# Side-chain changes in a minibinder for an Erwinia FidL-like protein

The surface that the binder covers on its target, a FidL-like membrane protein from Erwinia, consists mostly of β-strands, along with nearby loops and a small part of a helix. The binder has 94 residues and meets this surface with its own strands and loops. Every structure and outcome described here is computed, and none comes from a measurement.

Target sequence: MIVAVALTAFIGHWVVWRERIVPFKCTFFTHYDFGKNQSDLTFSVTQDMRFYSKESGYVIFNGKVTINGETKKLNRSLLLSDGVFLQGKTISYHIKDMKKSILDDTPDNVFKMLLGEYTFNPETFQIDIFPLDKKSYIVGGPYSFTSSCIRY

Starting binder sequence: EIQFNLAIRNKGKYEELKKYFQEEMEKYKDLIKEGLISVHFLIKEYNGLHLIVVLAKDSVPESVTDRIRELFERVAEENSDAEAKIYHTRDDPQ

Modelled complex:
Amino acid sequence: MIVAVALTAFIGHWVVWRERIVPFKCTFFTHYDFGKNQSDLTFSVTQDMRFYSKESGYVIFNGKVTINGETKKLNRSLLLSDGVFLQGKTISYHIKDMKKSILDDTPDNVFKMLLGEYTFNPETFQIDIFPLDKKSYIVGGPYSFTSSCIRY
Amino acid sequence: EIQFNLAIRNKGKYEELKKYFQEEMEKYKDLIKEGLISVHFLIKEYNGLHLIVVLAKDSVPESVTDRIRELFERVAEENSDAEAKIYHTRDDPQ
Repeated sequence: MIVAVALTAFIGHWVVWRERIVPFKCTFFTHYDFGKNQSDLTFSVTQDMRFYSKESGYVIFNGKVTINGETKKLNRSLLLSDGVFLQGKTISYHIKDMKKSILDDTPDNVFKMLLGEYTFNPETFQIDIFPLDKKSYIVGGPYSFTSSCIRY
Repeated sequence: EIQFNLAIRNKGKYEELKKYFQEEMEKYKDLIKEGLISVHFLIKEYNGLHLIVVLAKDSVPESVTDRIRELFERVAEENSDAEAKIYHTRDDPQ
């Protein structure tokens, strides 16, 4: 009897604490160079990540891309849905929609290279959120961590 | 902030490189104690990707960050299953 009550309380507590990673919001600027072996492709973008719940999120990419010395504007957003919590404070969302500003003249294949930091496949957005200290987190996707940020 | 990532898929190589980086980063122990540099040995649980991550605040001298960059790039060049990625980031004001 006592063990069953304790187990039920523990499971309920764990579920509540796991869902407390959301809402999670941070904004950071990244100057992202695809290495010296891929010279002339850089991103200078603000990334505003807003994960409202397991079911709902939104990411804004705003900045510029330099391709062989030529600068393109990047301004687009992702609407995220149907999130699943994975181990290690990881959330895997479905990308429900992508919207481009009319001012965005970055080729889609180039943007997909940046998006590839967060995608295991074209329809998912996976975000790993790992605590570093009291207010600081490191965020990234399946293949690396891309930035530290302060949760707001 | 500059963020140095080394991604390694082979567990044995990761353990070897982890020891190497622990030794190499000892040169910067005062900066680490001050919180200006931090070193992290991480594993992404769901795919087993092993990572060595160094974060350096903007106040860290460029001579130091250049040496760390050279270390990451050299290790990635010498190890075919290791990949280095370097990001320059900052938090936006609230």

Each design adds mutations to the template, meaning the best binder so far, and is compared with it.

## Design 1: Asp91→Pro

What happens when Asp91, in the binder's fourth strand, becomes proline?

Prediction: The design is predicted to bind far better and becomes the template. Like the aspartate, proline rests against target Cys149 and Ile150, while binder Thr89 gains a hydrogen bond to target Ser147. A nonpolar ring probably suits these hydrophobic neighbors better than a charge does, and it may also steady the backbone.

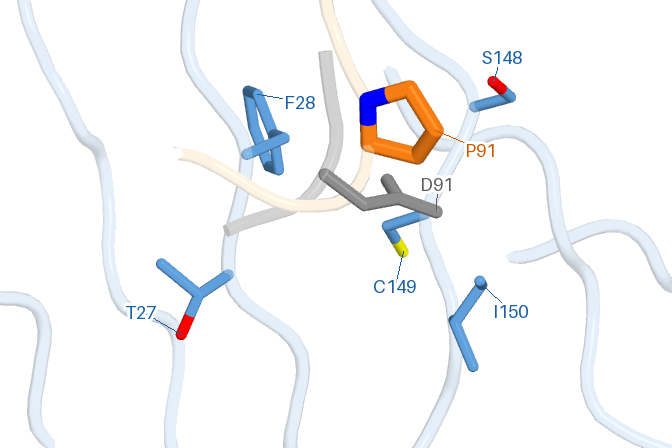
Asp91→Pro near target Ser148, Cys149 and Ile150, with the old side chain in gray, the new one in orange and target residues in blue. Throughout, dashed lines are the polar contacts of just the one model drawn; the discussion ignores those that don't recur across predictions.

## Design 2: Pro93→Lys

How does lysine fare in place of Pro93, in the binder's C-terminal loop?

Prediction: It is predicted to bind worse, so proline stays. Neither residue keeps in contact with the target, but packing is lost between binder Glu45 and target Gln87, and between binder Tyr87 and target Glu117. The contacts at position 93 itself offer no explanation.

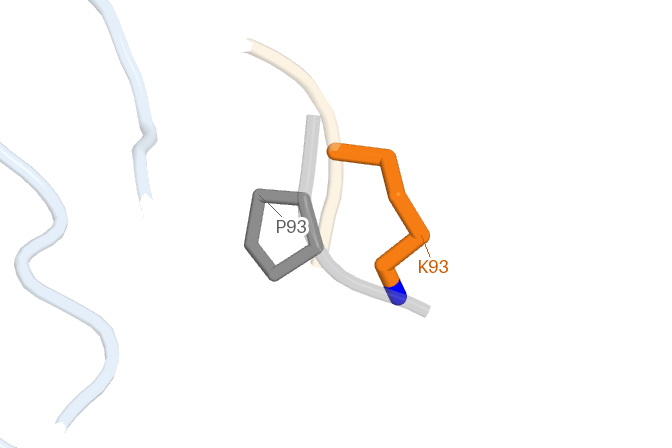
Pro93→Lys, with the old binder overlaid on the new pose and no target residue near enough to draw.

## Design 3: Lys85→Leu and Asp92→Leu

What follows when leucines replace both Lys85, in the binder's fourth strand, and Asp92, in the loop beyond it?

Prediction: The pair is predicted to bind better, and both mutations carry forward. Binder Lys85 only grazes target Glu117, Tyr143 and Ser144, whereas Leu85 settles against Ser144. Binder Asp92 hardly reaches target Thr27, whereas Leu92 forms a backbone hydrogen bond with it and lies against Thr27, Phe28 and Phe29. Elsewhere, binder Tyr46 loses its hold on target Asp128. Covering aromatic surface with leucine is a plausible benefit, but neither mutation is tested alone.

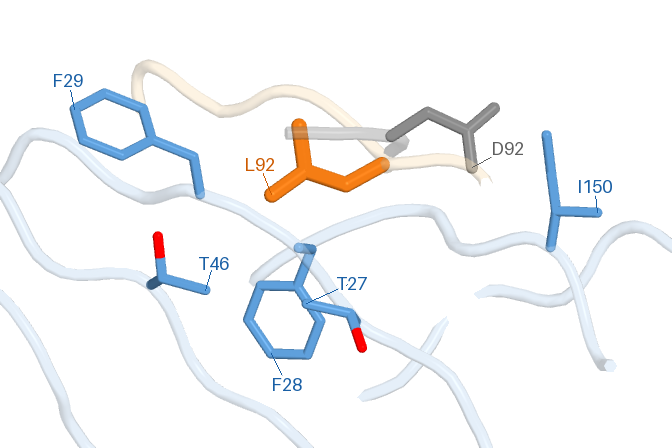
Asp92→Leu beside target Thr27, Phe28, Phe29, Thr46 and Ile150.

## Design 4: His88→Lys

Does it matter whether histidine or lysine occupies position 88 of the binder's fourth strand?

Prediction: With lysine the design is predicted to bind worse, and the template keeps histidine. The backbone hydrogen bond to target His31 survives, as it needs no particular side chain. Some contacts appear elsewhere, including binder His40 against target Leu132, while binder Tyr87 stops packing against target Glu117. These mixed shifts leave the cause unclear.

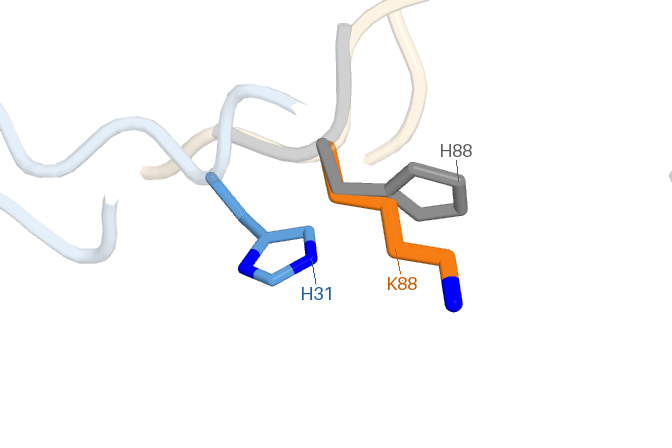
His88→Lys next to target His31.

## Design 5: Arg9→Met

What is the effect of exchanging Arg9, in a binder loop, for uncharged methionine?

Prediction: Binding is predicted to be worse, so the mutation is dropped. Arginine brushes target Tyr143, while methionine has no lasting contact. Binder Gln3 also loses its hydrogen bond to the backbone of target Ser147, and binder Leu85 leaves target Ser144, although other packing appears. The cost may therefore be indirect.

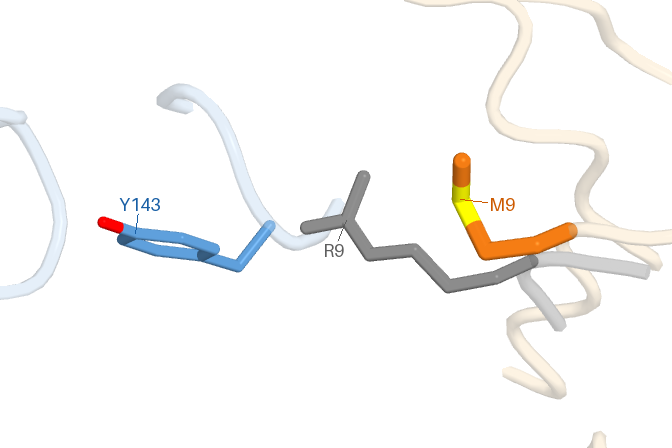
Arg9→Met near target Tyr143.

## Design 6: Ile43→Phe

What does a larger, aromatic side chain do at position 43, in the binder's second strand?

Prediction: Predicted binding is essentially unchanged, and so is the template. Isoleucine and phenylalanine both merely skim target Phe130, so the ring apparently finds no extra surface to cover.

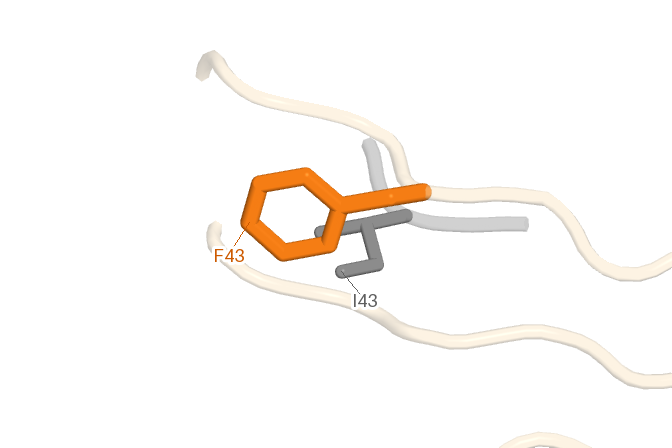
Ile43→Phe, with no target residue close enough to be shown.

## Design 7: Gln3→Leu

How does the binder respond when polar Gln3, in its first strand, becomes leucine?

Prediction: This design is predicted to bind better and takes over as the template. Glutamine lies against target Ile138 and Ser147 and hydrogen-bonds to the latter's backbone. Leucine gives up that bond, keeps the packing and extends it to target Phe145 and Thr146. Binder Tyr46 also regains its hydrogen bond to target Asp128. The patch around target Ile138 and Phe145 seems to reward nonpolar coverage more than the lost bond.

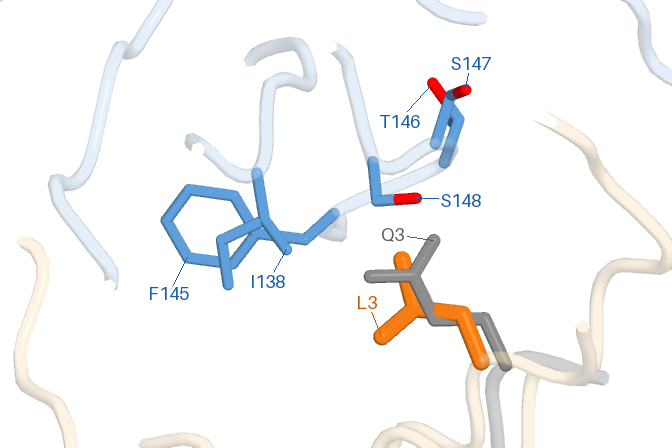
Gln3→Leu among target Ile138, Phe145, Thr146 and Ser147.

## Design 8: Tyr87→Thr

Threonine is smaller than tyrosine but also carries a hydroxyl, so how does it fare at position 87 of the binder's fourth strand?

Prediction: It is predicted to bind worse, and tyrosine remains. Binder Tyr87 nestles among target Tyr32, Glu117, Ser144, Phe145 and Thr146, hydrogen-bonding to Glu117 and Ser144. Threonine touches only target Thr30 and Tyr32. It is probably too short to bring its hydroxyl to those polar partners.

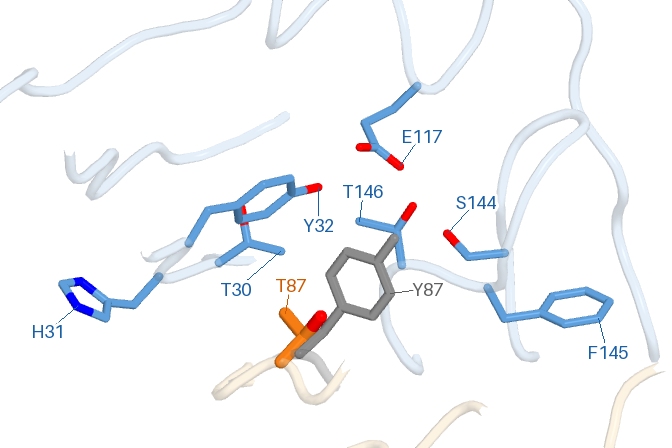
Tyr87→Thr with target Thr30, Tyr32, Glu117 and Ser144.

## Design 9: Asn47→Gly and Tyr87→Arg

What results from combining glycine at binder loop position 47 with arginine at strand position 87?

Prediction: The combination is predicted to bind about as well as the template and is not adopted. Glycine loses the asparagine's contact with target Phe120 and its hydrogen bond to the backbone of target Pro142. Arginine gives up much of the tyrosine's packing, but stays against target Tyr32 and forms a salt bridge with target Glu117. That charge pairing may offset the losses, though the mutations' effects cannot be separated.

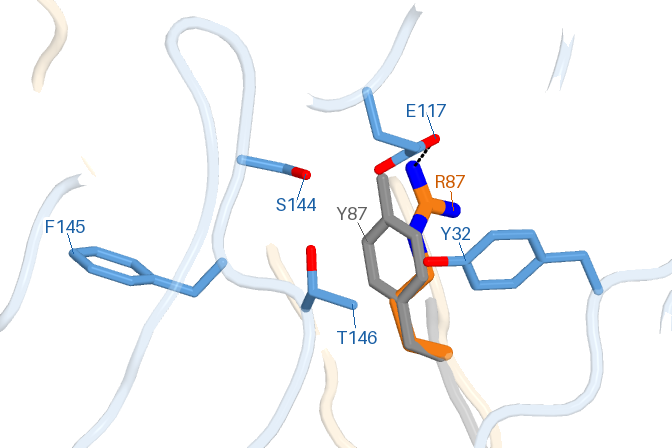
Tyr87→Arg with target Tyr32, Glu117 and Ser144.

## Design 10: Leu51→Tyr and Tyr87→Ile

What if the binder gains a tyrosine at position 51, in its third strand, while Tyr87 becomes isoleucine?

Prediction: Far worse binding is predicted, and neither mutation is kept. Binder Tyr51 retains the leucine's contact with target Phe145 and adds a hydrogen bond to the backbone of target Pro142. Binder Ile87 lies against target Thr30, Tyr32 and Thr146, but its side chain cannot hydrogen-bond to Glu117 or Ser144. Binder Tyr46 also loses its bond to target Gln126, and binder Leu49 parts from target Tyr143. This design alone cannot apportion the damage.

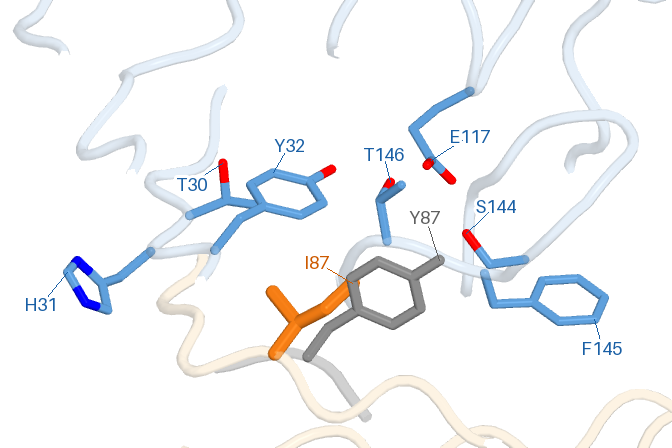
Tyr87→Ile amid target Thr30, Tyr32, Glu117 and Thr146.

## Design 11: Leu3→Phe and Asn47→Tyr

How do aromatic rings fare at binder positions 3 and 47 together?

Prediction: The design is predicted to bind much like the template, which stays in place. Binder Phe3 keeps the leucine's partners and adds target Ser148. Binder Tyr47 spreads over target Thr90, Phe120, Gln126 and Pro142 but lacks the asparagine's hydrogen bond. Meanwhile, binder Tyr46 loses its packing with Thr90 and its bond to Gln126, suggesting that the adjacent tyrosines compete for the same target surface.

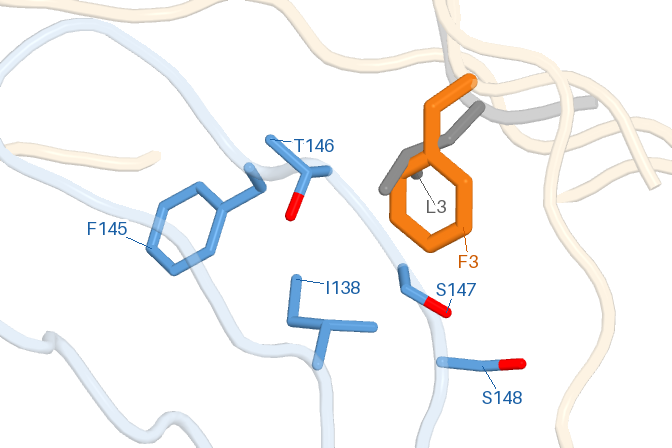
Leu3→Phe beside target Ile138, Phe145, Ser147 and Ser148.

## Design 12: Tyr87→Ile

What does isoleucine at binder position 87 do on its own?

Prediction: It is predicted to bind worse, so the template is unchanged. Isoleucine again meets target Thr30, Tyr32 and Thr146 without the tyrosine's hydrogen bonds to target Glu117 and Ser144. Nonpolar packing alone seems insufficient here. The drop is smaller than in design 10, which implies that Leu51→Tyr adds a cost in that pairing despite its new hydrogen bond.

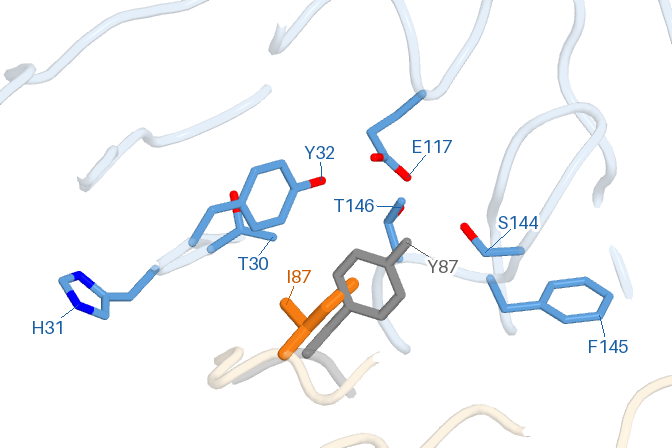
Tyr87→Ile with target Thr30, Tyr32, Glu117, Ser144 and Thr146.

## Design 13: Leu85→Ser and Tyr87→Glu

What happens when the binder's fourth strand takes serine at position 85 and glutamate at position 87?

Prediction: Together they are predicted to bind worse, and both are set aside. Serine scarcely reaches target Ser144, where leucine rests. Glutamate keeps contact with target Tyr32 but puts a negative charge close to target Glu117. Repulsion in place of a hydrogen bond is a likely penalty, and the smaller residue at position 85 may contribute.

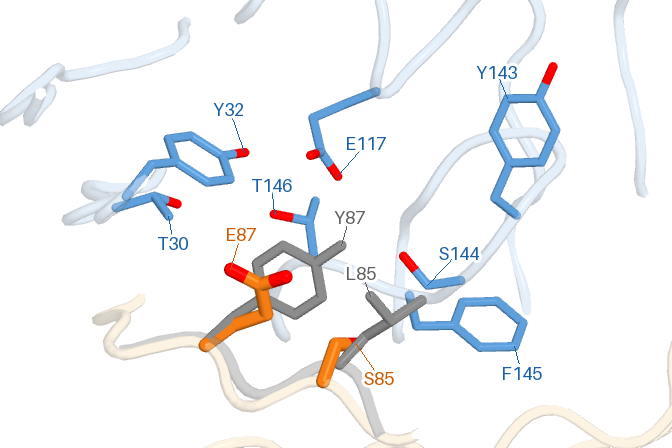
Leu85→Ser and Tyr87→Glu near target Tyr32, Glu117, Tyr143 and Ser144.

## Design 14: Leu49→Pro and Leu85→Phe

How does proline at position 49, in the binder's third strand, combine with phenylalanine at position 85?

Prediction: Predicted binding is worse, and the template retains both leucines. The direct partners persist, with binder Pro49 against target Tyr143 and binder Phe85 against target Ser144. However, binder Tyr46 trades its packing with target Gln126 and Asp128, and its bond to Asp128, for contact with target Gln87. Proline may distort the strand and the loop before it, although its effect is not isolated.

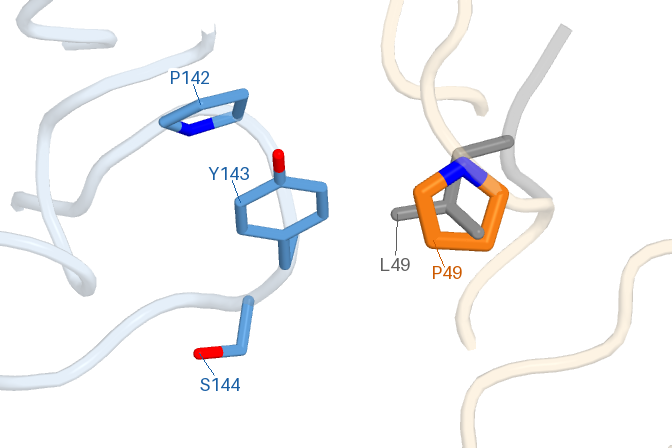
Leu49→Pro beside target Pro142, Tyr143 and Ser144.

## Design 15: Leu42→Ile and Leu85→Lys

What follows when Leu42, in the binder's second strand, becomes isoleucine and position 85 returns to lysine?

Prediction: The design is predicted to bind better and becomes the template. Binder Ile42 covers target Phe130 and Phe145 as leucine does, and binder Lys85 keeps the contact with target Ser144. Farther away, binder Thr89 gains packing with target Thr30 and Ser148 and a hydrogen bond to the latter's backbone. Isoleucine's preference for β-strands may help, but the unchanged local partners do not explain the gain, and neither mutation can take sole credit.

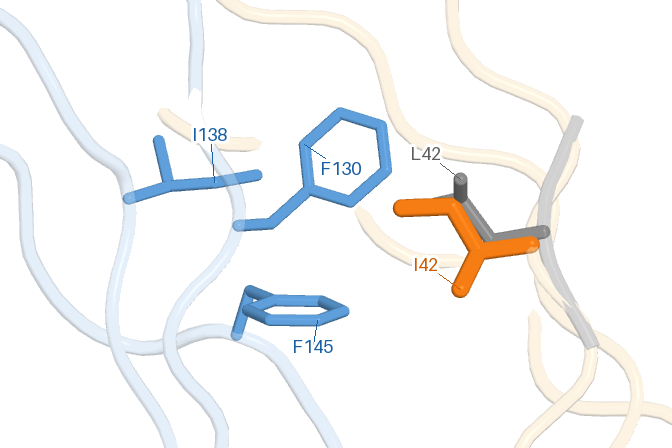
Leu42→Ile with target Phe130, Ile138 and Phe145.

## The resulting binder

Design 15 is the best overall and is predicted to bind far better than the start. It carries Gln3→Leu, Leu42→Ile, Asp91→Pro and Asp92→Leu.

Final binder sequence: EILFNLAIRNKGKYEELKKYFQEEMEKYKDLIKEGLISVHFIIKEYNGLHLIVVLAKDSVPESVTDRIRELFERVAEENSDAEAKIYHTRPLPQ

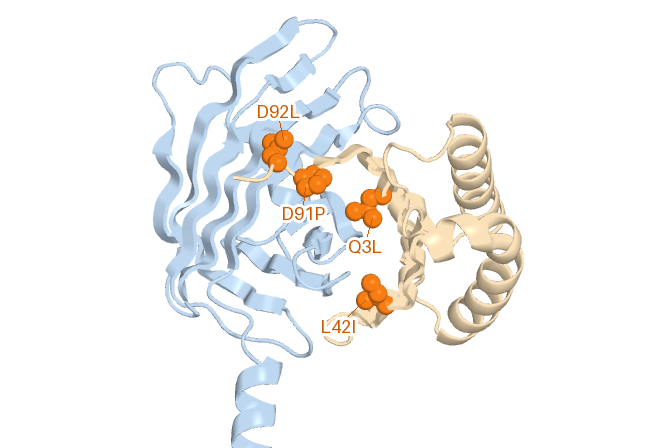
The whole final complex, with the target in pale blue, the binder in pale orange and side chains that differ from the start as orange spheres.

## What this target wants from a binder

The predictions favor backbone pairing supported by nonpolar side chains. Binder His88, Arg90 and Leu92 bond through their backbones to target His31, Phe29 and Thr27. Proline is strongly preferred to aspartate at binder position 91, beside target Cys149 and Ile150. Hydrophobic residues at binder positions 3, 42 and 51 surround target Phe145, with leucine preferred to glutamine at position 3. Support for binder Ile42 and Leu92 comes only from paired mutations.

The target's acidic residues call for complementary partners. At binder position 87, the predictions favor a long side chain that can bond with target Glu117: tyrosine, or possibly arginine. Binder Lys44 and Tyr46 engage target Asp128 in the modelled complex, though neither is varied. Binder position 85 accommodates either lysine or leucine.

The predictions argue against short, purely nonpolar or acidic residues at binder position 87, and against Arg9→Met, His88→Lys and Pro93→Lys. Proline at binder position 49 and tyrosine at 51 are suspect from their pairings. Extra aromatic bulk at position 43, or at positions 3 and 47 together, brings no predicted gain.